Researcher: An arginine sits in a loop of our target, Altered inheritance of mitochondria 32 protein from Helotiales, near a strand and several leucines.

The target: MTSDHSSTVPIEVAISDIIVTESETNQSPMVKLKVALRNKSDKPISFLRWSTPFDPRAVPSGVFEFKSAATGELAPCLNLKLNRKMPESGTYDGEDIEHIDAGGEISKNIEVKAPEVVLSKGEKYVVKAKGSWMHVITGETTDMKSDDDGALRGDFESEGVEVETG

The starting minibinder, 72 residues long: EKVKDPAFSLYLRADNEAQLKANKEWLDDFKDEIIEEGKKDSDVEDVEVEVEFEEDGDGYDIYIYVYEVRKQ

Here is the predicted structure of the unmutated complex.
Amino acid sequence: MTSDHSSTVPIEVAISDIIVTESETNQSPMVKLKVALRNKSDKPISFLRWSTPFDPRAVPSGVFEFKSAATGELAPCLNLKLNRKMPESGTYDGEDIEHIDAGGEISKNIEVKAPEVVLSKGEKYVVKAKGSWMHVITGETTDMKSDDDGALRGDFESEGVEVETG
Amino acid sequence: EKVKDPAFSLYLRADNEAQLKANKEWLDDFKDEIIEEGKKDSDVEDVEVEVEFEEDGDGYDIYIYVYEVRKQ
């Protein structure tokens, strides 16, 4: 029995390149990190960015979880709940669609700061990216139809990466 | 022309006054961002953001509705 019956999406999520700086406006640490999405398949992939690490609102929505190594508690987050309309046209907007070549990788620099996520100074955290793929097409596509029964869905959870705020 | 239904909506919860203050500061930045981003669409003339605060127990529920005003 395969362990991935609930996840058929061949995209790997990884966090790297963590830099910690102080925010001058609120004295909370700011974290910059790189999130990379790697297409593990031999076909091109297109996906809807909503609820993924590439969502413009990923940080306030809790996609990046910071868990204190000392207490096991999650750093406070706005936990924004975002309700986006399905397209009336039946086709998702192109700006919400991301592409990864076969065997390829895309990445994005992410800035994490208060009040979206509130980090304490002098603390060790483990950060993970967690969320869901809402609509993924393997193969070539120029249009992404919201009612495509062949679209893949699944969950993602990156490996944890240590972050020490100073 | 303003569309009757919002393009999207958001929800935030503040359990105390400190969180409410933080949410309000975030919302100010968000409004500026979303208005600027919405106007990059050539079909969009303006973006309107409505915010409703409701007391609920010891905290507040915050509902945000974003409307696009589209060119005819």

How do they meet?

Modeller: Every structure and outcome here is computed, not measured. The binder's first strand pairs with the target's at Lys81 and Asn83, while binder Phe8, Leu10 and Leu12 cover target Leu78, Leu80 and Leu82. From the binder's helix, Trp26 fits among target Pro60, Leu78, Leu80, Pro115 and Glu116, and Phe30 and Glu33 meet that arginine, Arg57. Each trial swaps residues in the template, the best binder so far.

Researcher: Would proline 6 to phenylalanine, leucine 10 to aspartate, asparagine 23 to aspartate and phenylalanine 30 to methionine be preferred over the template?

Modeller: No, the template is predicted to bind far better. The variant has no reliable pose. Leu10 lay against target Leu80 and Leu82, where burying a charge is probably costly.

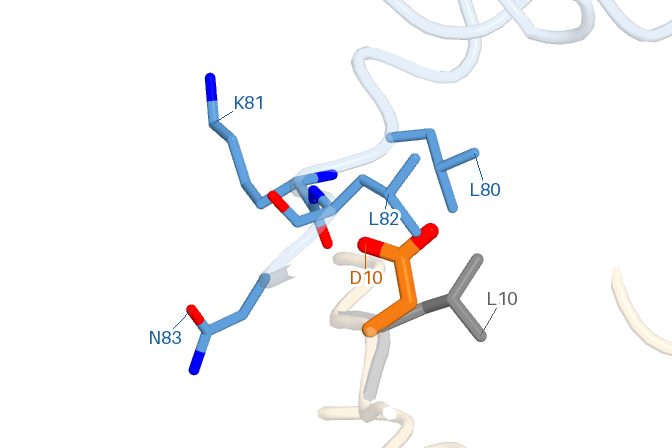
Leucine 10 to aspartate, overlaid on the template's pose near Leu80 and Leu82, with the old side chain gray, the new orange and target residues blue. Only one of the repeated predictions is pictured each time, with dashes for its possible hydrogen bonds; a bond that most other predictions lack is treated as absent in the text.

Researcher: Evaluate phenylalanine 8 to leucine, leucine 12 to asparagine, alanine 22 to isoleucine and isoleucine 34 to lysine.

Modeller: A much worse binder, by prediction. No convincing complex emerges. Polar Asn12 may be a poor cover for target Leu78 and Leu80.

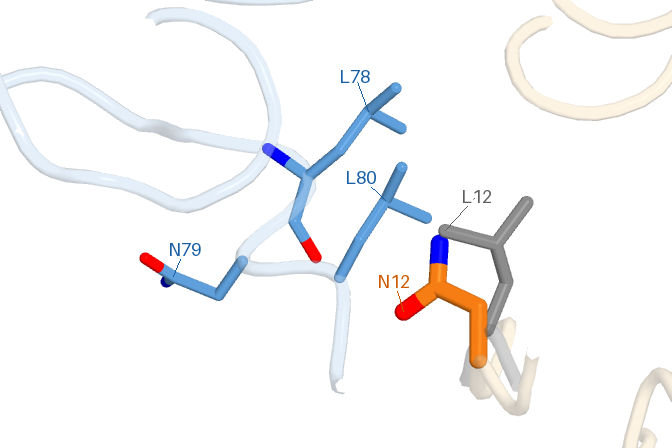
Leucine 12 to asparagine, beside target Leu78 and Leu80.

Researcher: Is binding preserved with proline 6 to tyrosine, alanine 7 to tyrosine, tryptophan 26 to arginine and glutamate 33 to glutamine?

Modeller: No, predicted binding is sharply reduced. Arg26 reaches target Pro115 but abandons the leucines, and Gln33 gives up the Arg57 salt bridge. The binder shifts and its strands pair differently, perhaps for want of the tryptophan's broad ring.

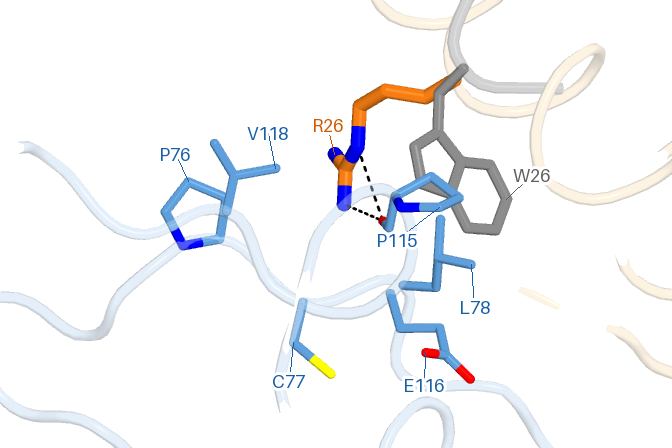
Tryptophan 26 to arginine near target Leu78, Pro115 and Glu116, with the old binder overlaid on the new pose.

Researcher: Are leucine 12 to tryptophan, alanine 22 to serine, asparagine 23 to serine and glutamate 33 to aspartate a downgrade?

Modeller: No, essentially a lateral move in the predictions, so the template stays. Trp12 still covers target Leu78 and Leu80, suggesting room for a larger hydrophobe. The shorter Asp33 loses the Arg57 salt bridge, while binder Ala7 gains a backbone bond to target Lys85.

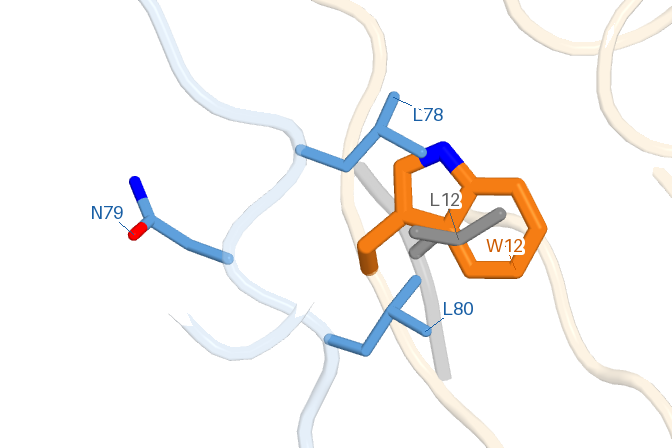
Leucine 12 to tryptophan, beside target Leu78 and Leu80.

Researcher: Any penalty from aspartate 5 to glutamate, leucine 12 to tryptophan, tryptophan 26 to valine and phenylalanine 30 to glutamate?

Modeller: Yes, a heavy predicted penalty. The pose becomes uncertain. Trp12 was tolerated before, so suspicion falls on small Val26 and charged Glu30 replacing two aromatic rings.

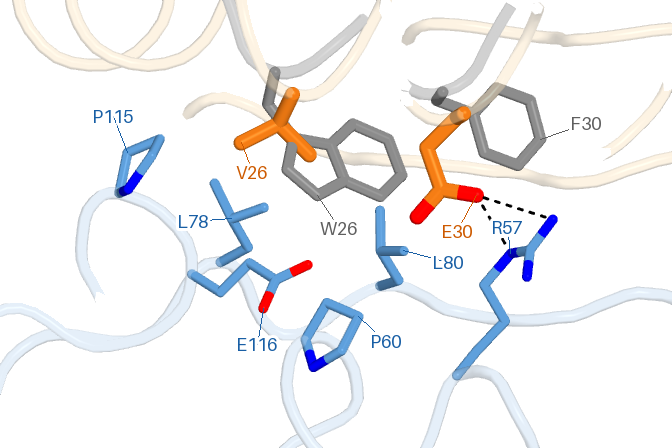
Tryptophan 26 to valine and phenylalanine 30 to glutamate, near target Arg57, Leu80 and Glu116.

Researcher: Would proline 6 to leucine, phenylalanine 8 to glutamate, serine 9 to glutamate and serine 42 to proline be preferred?

Modeller: Yes, this is predicted to bind better and becomes the template. Glu8 trades packing against target Leu82 and Arg84 for the Arg57 salt bridge, which binder Glu33 loses. Glu9 keeps its backbone bond to target Asn83 and adds a hydrogen bond and packing. Acids plausibly suit this basic stretch, though no swap is isolated.

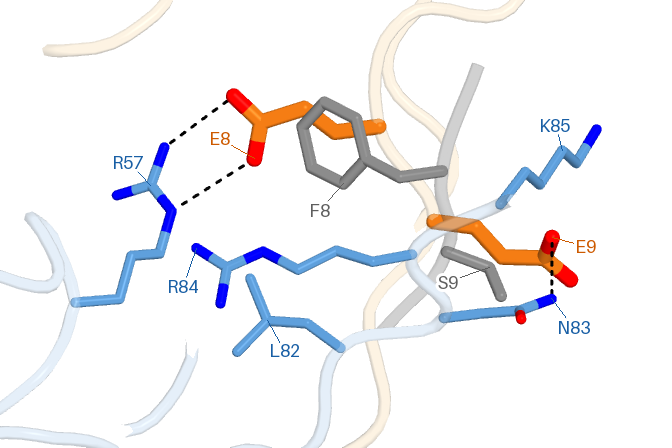
Serine 9 to glutamate and phenylalanine 8 to glutamate, near target Arg57 and Asn83.

Researcher: Evaluate leucine 6 to tyrosine, glutamate 9 to aspartate, tyrosine 11 to tryptophan and alanine 22 to serine.

Modeller: A far worse binder, as modelled. Asp9 and Trp11 keep their predecessors' contacts, and target Arg57 exchanges binder Glu8 for Glu33 and Glu37. The contacts don't explain such a drop.

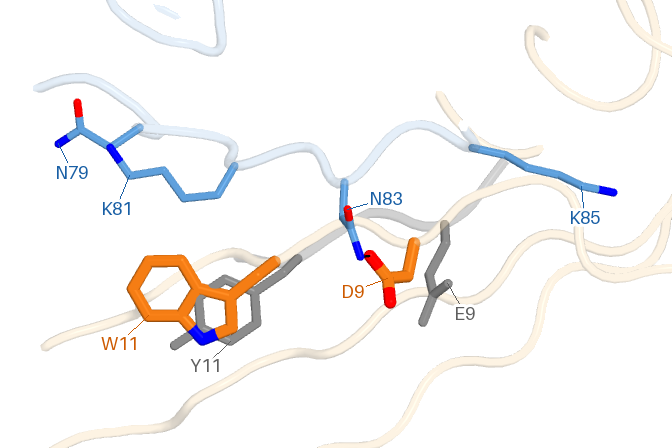
Glutamate 9 to aspartate and tyrosine 11 to tryptophan, beside target Lys81 and Asn83.

Researcher: Is binding preserved with glutamate 8 to phenylalanine, glutamate 9 to glutamine, tryptophan 26 to methionine and phenylalanine 30 to histidine?

Modeller: No, it is expected to fall steeply. No dependable pose is found. Flexible Met26 probably cannot replace the ring that spanned the target's leucines and hydrogen-bonded to Glu116, and both strand glutamates are gone too.

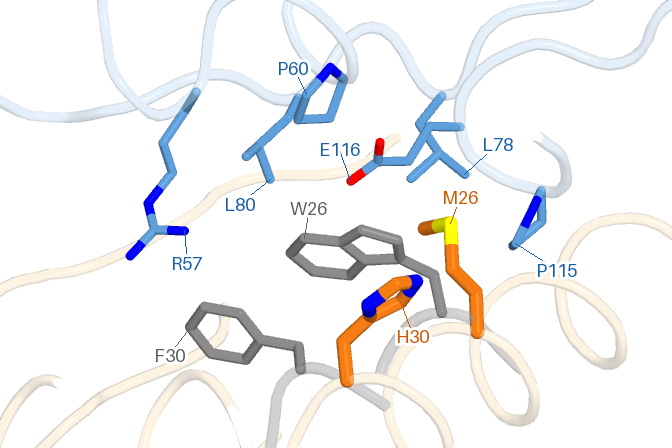
Tryptophan 26 to methionine and phenylalanine 30 to histidine, overlaid on the template's pose near target Arg57 and Glu116.

Researcher: Are glutamate 9 to tyrosine, tyrosine 11 to glutamine, alanine 22 to tryptophan and phenylalanine 30 to aspartate a downgrade?

Modeller: Yes, a large predicted downgrade. The strand pairing survives and Trp22 gains packing around target Pro115. But Asp30 loses the contact with target Arg57 and lies near Glu116, which likely repels it.

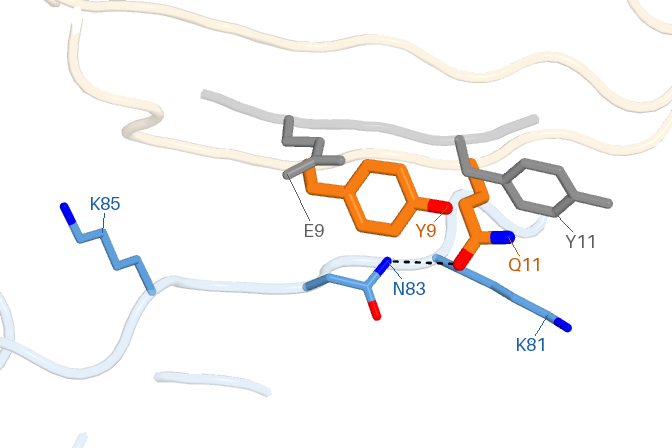
Glutamate 9 to tyrosine and tyrosine 11 to glutamine, beside target Lys81 and Asn83.

Researcher: Any penalty from glutamate 8 to tyrosine, leucine 10 to phenylalanine, asparagine 23 to lysine and phenylalanine 30 to alanine?

Modeller: Yes, the computed penalty is severe. Phe10 still covers the same target leucines, but Tyr8 cannot form a salt bridge and Ala30 loses contact with target Arg57. Either loss could contribute.

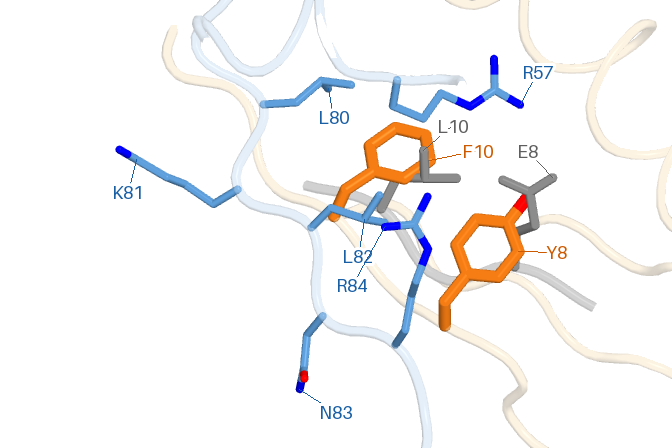
Leucine 10 to phenylalanine and glutamate 8 to tyrosine, near target Arg57, Leu80 and Leu82.

Researcher: Would glutamate 8 to leucine, leucine 12 to tyrosine, glutamate 25 to methionine and phenylalanine 30 to tryptophan be preferred?

Modeller: No, the template should bind far better, by prediction. Tyr12 and Trp30 keep the old partners. Leu8 rests against target Leu82 and Arg84, which may not repay the lost Arg57 salt bridge.

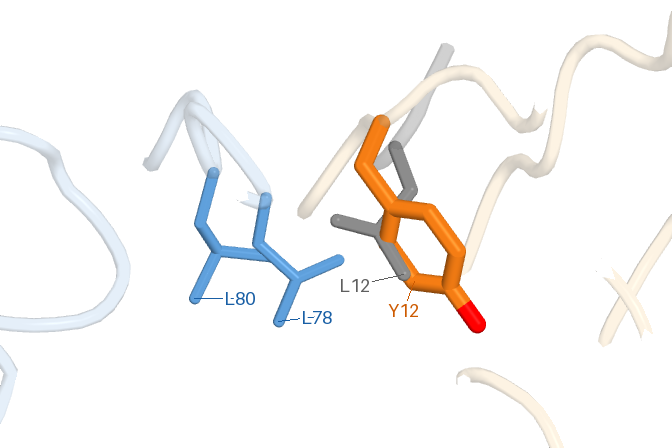
Leucine 12 to tyrosine, beside target Leu78 and Leu80.

Researcher: Evaluate leucine 6 to isoleucine, glutamate 8 to arginine, glutamate 9 to threonine and asparagine 23 to serine.

Modeller: Predicted to be a much worse binder. Arg8 replaces a salt bridge with positive charge in an already basic region, a likely mismatch. Thr9 keeps only the backbone bond to target Asn83.

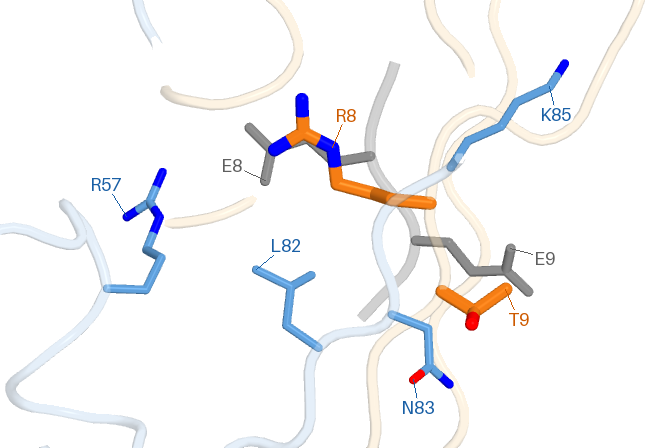
Glutamate 9 to threonine and glutamate 8 to arginine, near target Arg57 and Asn83.

Researcher: Is binding preserved with leucine 6 to tyrosine, leucine 10 to valine, leucine 12 to isoleucine and alanine 22 to threonine?

Modeller: No, modelled binding is greatly reduced. Val10 keeps its partners, but Ile12 loses target Leu78, so shape may matter alongside hydrophobicity. Binder Glu8 also loses its salt bridge, and Glu9 its extra contacts with target Asn83.

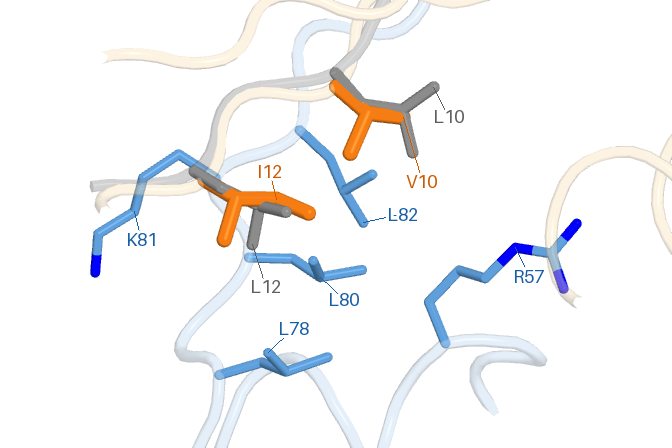
Leucine 10 to valine and leucine 12 to isoleucine, near target Leu78, Leu80 and Leu82.

Researcher: Are alanine 7 to serine, asparagine 16 to aspartate, asparagine 23 to tyrosine and aspartate 41 to asparagine a downgrade?

Modeller: No, a predicted upgrade, and the new template. Asn23 only grazed target Leu78, whereas Tyr23 lies against both Leu78 and Pro115. Ser7 extends the backbone pairing to target Lys85, and binder Glu8 adds a salt bridge to Arg84. Asn41 meets target Asp93 and Glu95, where a neutral amide probably suits better than an acid. These gains come together, so none gets sole credit.

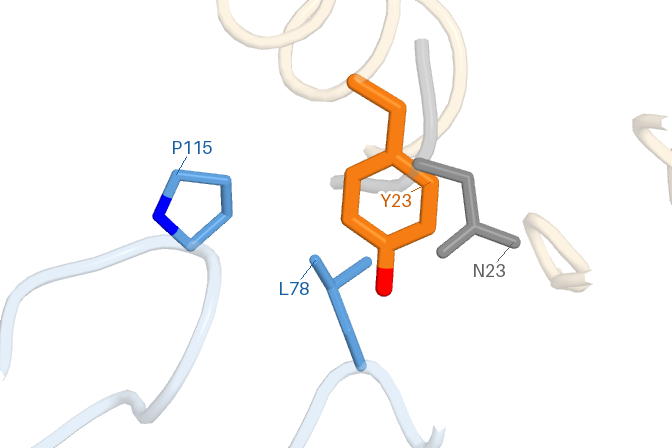
Asparagine 23 to tyrosine, beside target Leu78 and Pro115.

Researcher: Any penalty from serine 7 to aspartate, alanine 22 to tyrosine, tyrosine 23 to phenylalanine and arginine 70 to glutamine?

Modeller: Yes, a predicted penalty. Phe23 keeps its packing and Tyr22 gains some. However, Asp7 loses the backbone bond to target Lys85 and sits near Asp93, while Gln70 gives up a salt bridge to that same acid. Charge mismatch is a plausible cause.

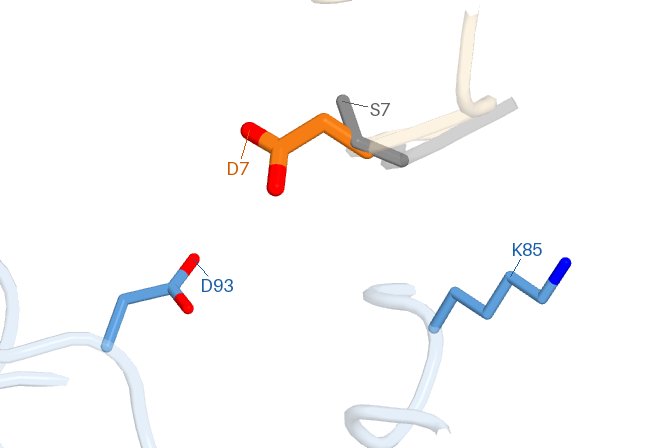
Serine 7 to aspartate, near target Lys85 and Asp93.

Researcher: Would alanine 22 to isoleucine, phenylalanine 30 to leucine, lysine 40 to alanine and aspartate 46 to glutamate be preferred?

Modeller: Yes, it is expected to bind better and takes over as template. Ile22 presses on target Pro115, which alanine only brushed. Leu30 keeps target Arg57 but leaves Leu80, and binder Trp26 regains Pro60 and Leu80, perhaps because its neighbour is smaller. The Arg57 salt bridge passes from binder Glu8 to Glu33.

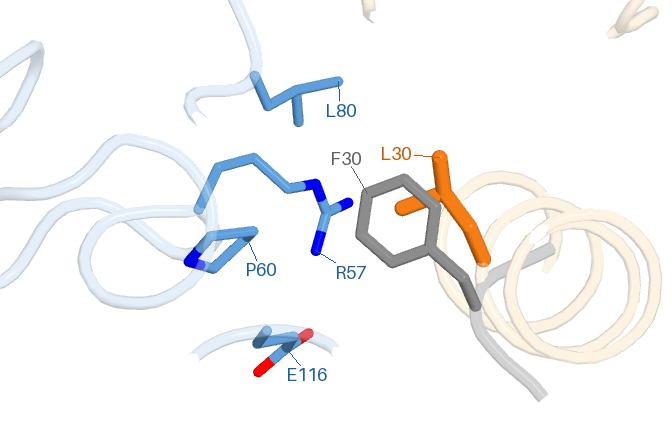
Phenylalanine 30 to leucine, near target Arg57, Pro60 and Leu80.

Researcher: Evaluate leucine 10 to glutamate, tyrosine 23 to tryptophan, glutamate 33 to isoleucine and alanine 40 to serine.

Modeller: A far worse binder in the predictions. It has no trustworthy pose. Glu10 again puts an acid where leucine covered target Leu80 and Leu82, and Ile33 cannot pair with Arg57. Both could hurt.

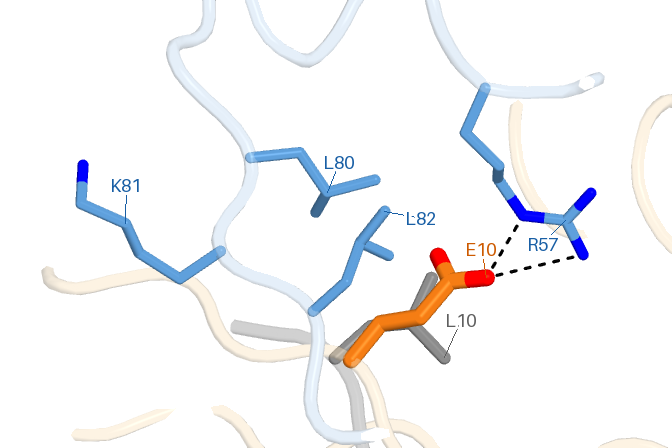
Leucine 10 to glutamate, near target Leu80 and Leu82.

Researcher: Which design comes out best overall?

Modeller: The template carrying the swaps of trials 6, 14 and 16. It has a confidently modelled interface and is predicted to bind far better than the start.

Its sequence: EKVKDLSEELYLRADDEAQLKIYKEWLDDLKDEIIEEGKANPDVEEVEVEVEFEEDGDGYDIYIYVYEVRKQ

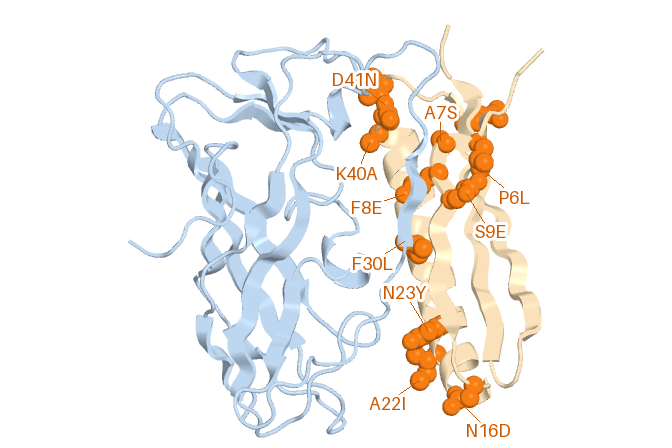
The final complex, with the target pale blue, the binder pale orange and side chains changed from the start as orange spheres.

Researcher: So what does this target want?

Modeller: The predictions favor a binder strand whose residues 7, 9 and 11 pair with target Lys85, Asn83 and Lys81, with leucines at 10 and 12 covering the target's own. On the helix they favor Trp26, flanked by nonpolar Ile22 and Leu30 and an aromatic ring at 23. Charges should complement: binder Glu8 for target Arg84, Glu33 and Glu37 for Arg57, and Arg70 and neutral Asn41 for Asp93.

They disfavor replacing Trp26, acids at binder positions 7, 10 and 30, asparagine at 12 and arginine at 8. Since the swaps always come in groups, each of these preferences is an inference.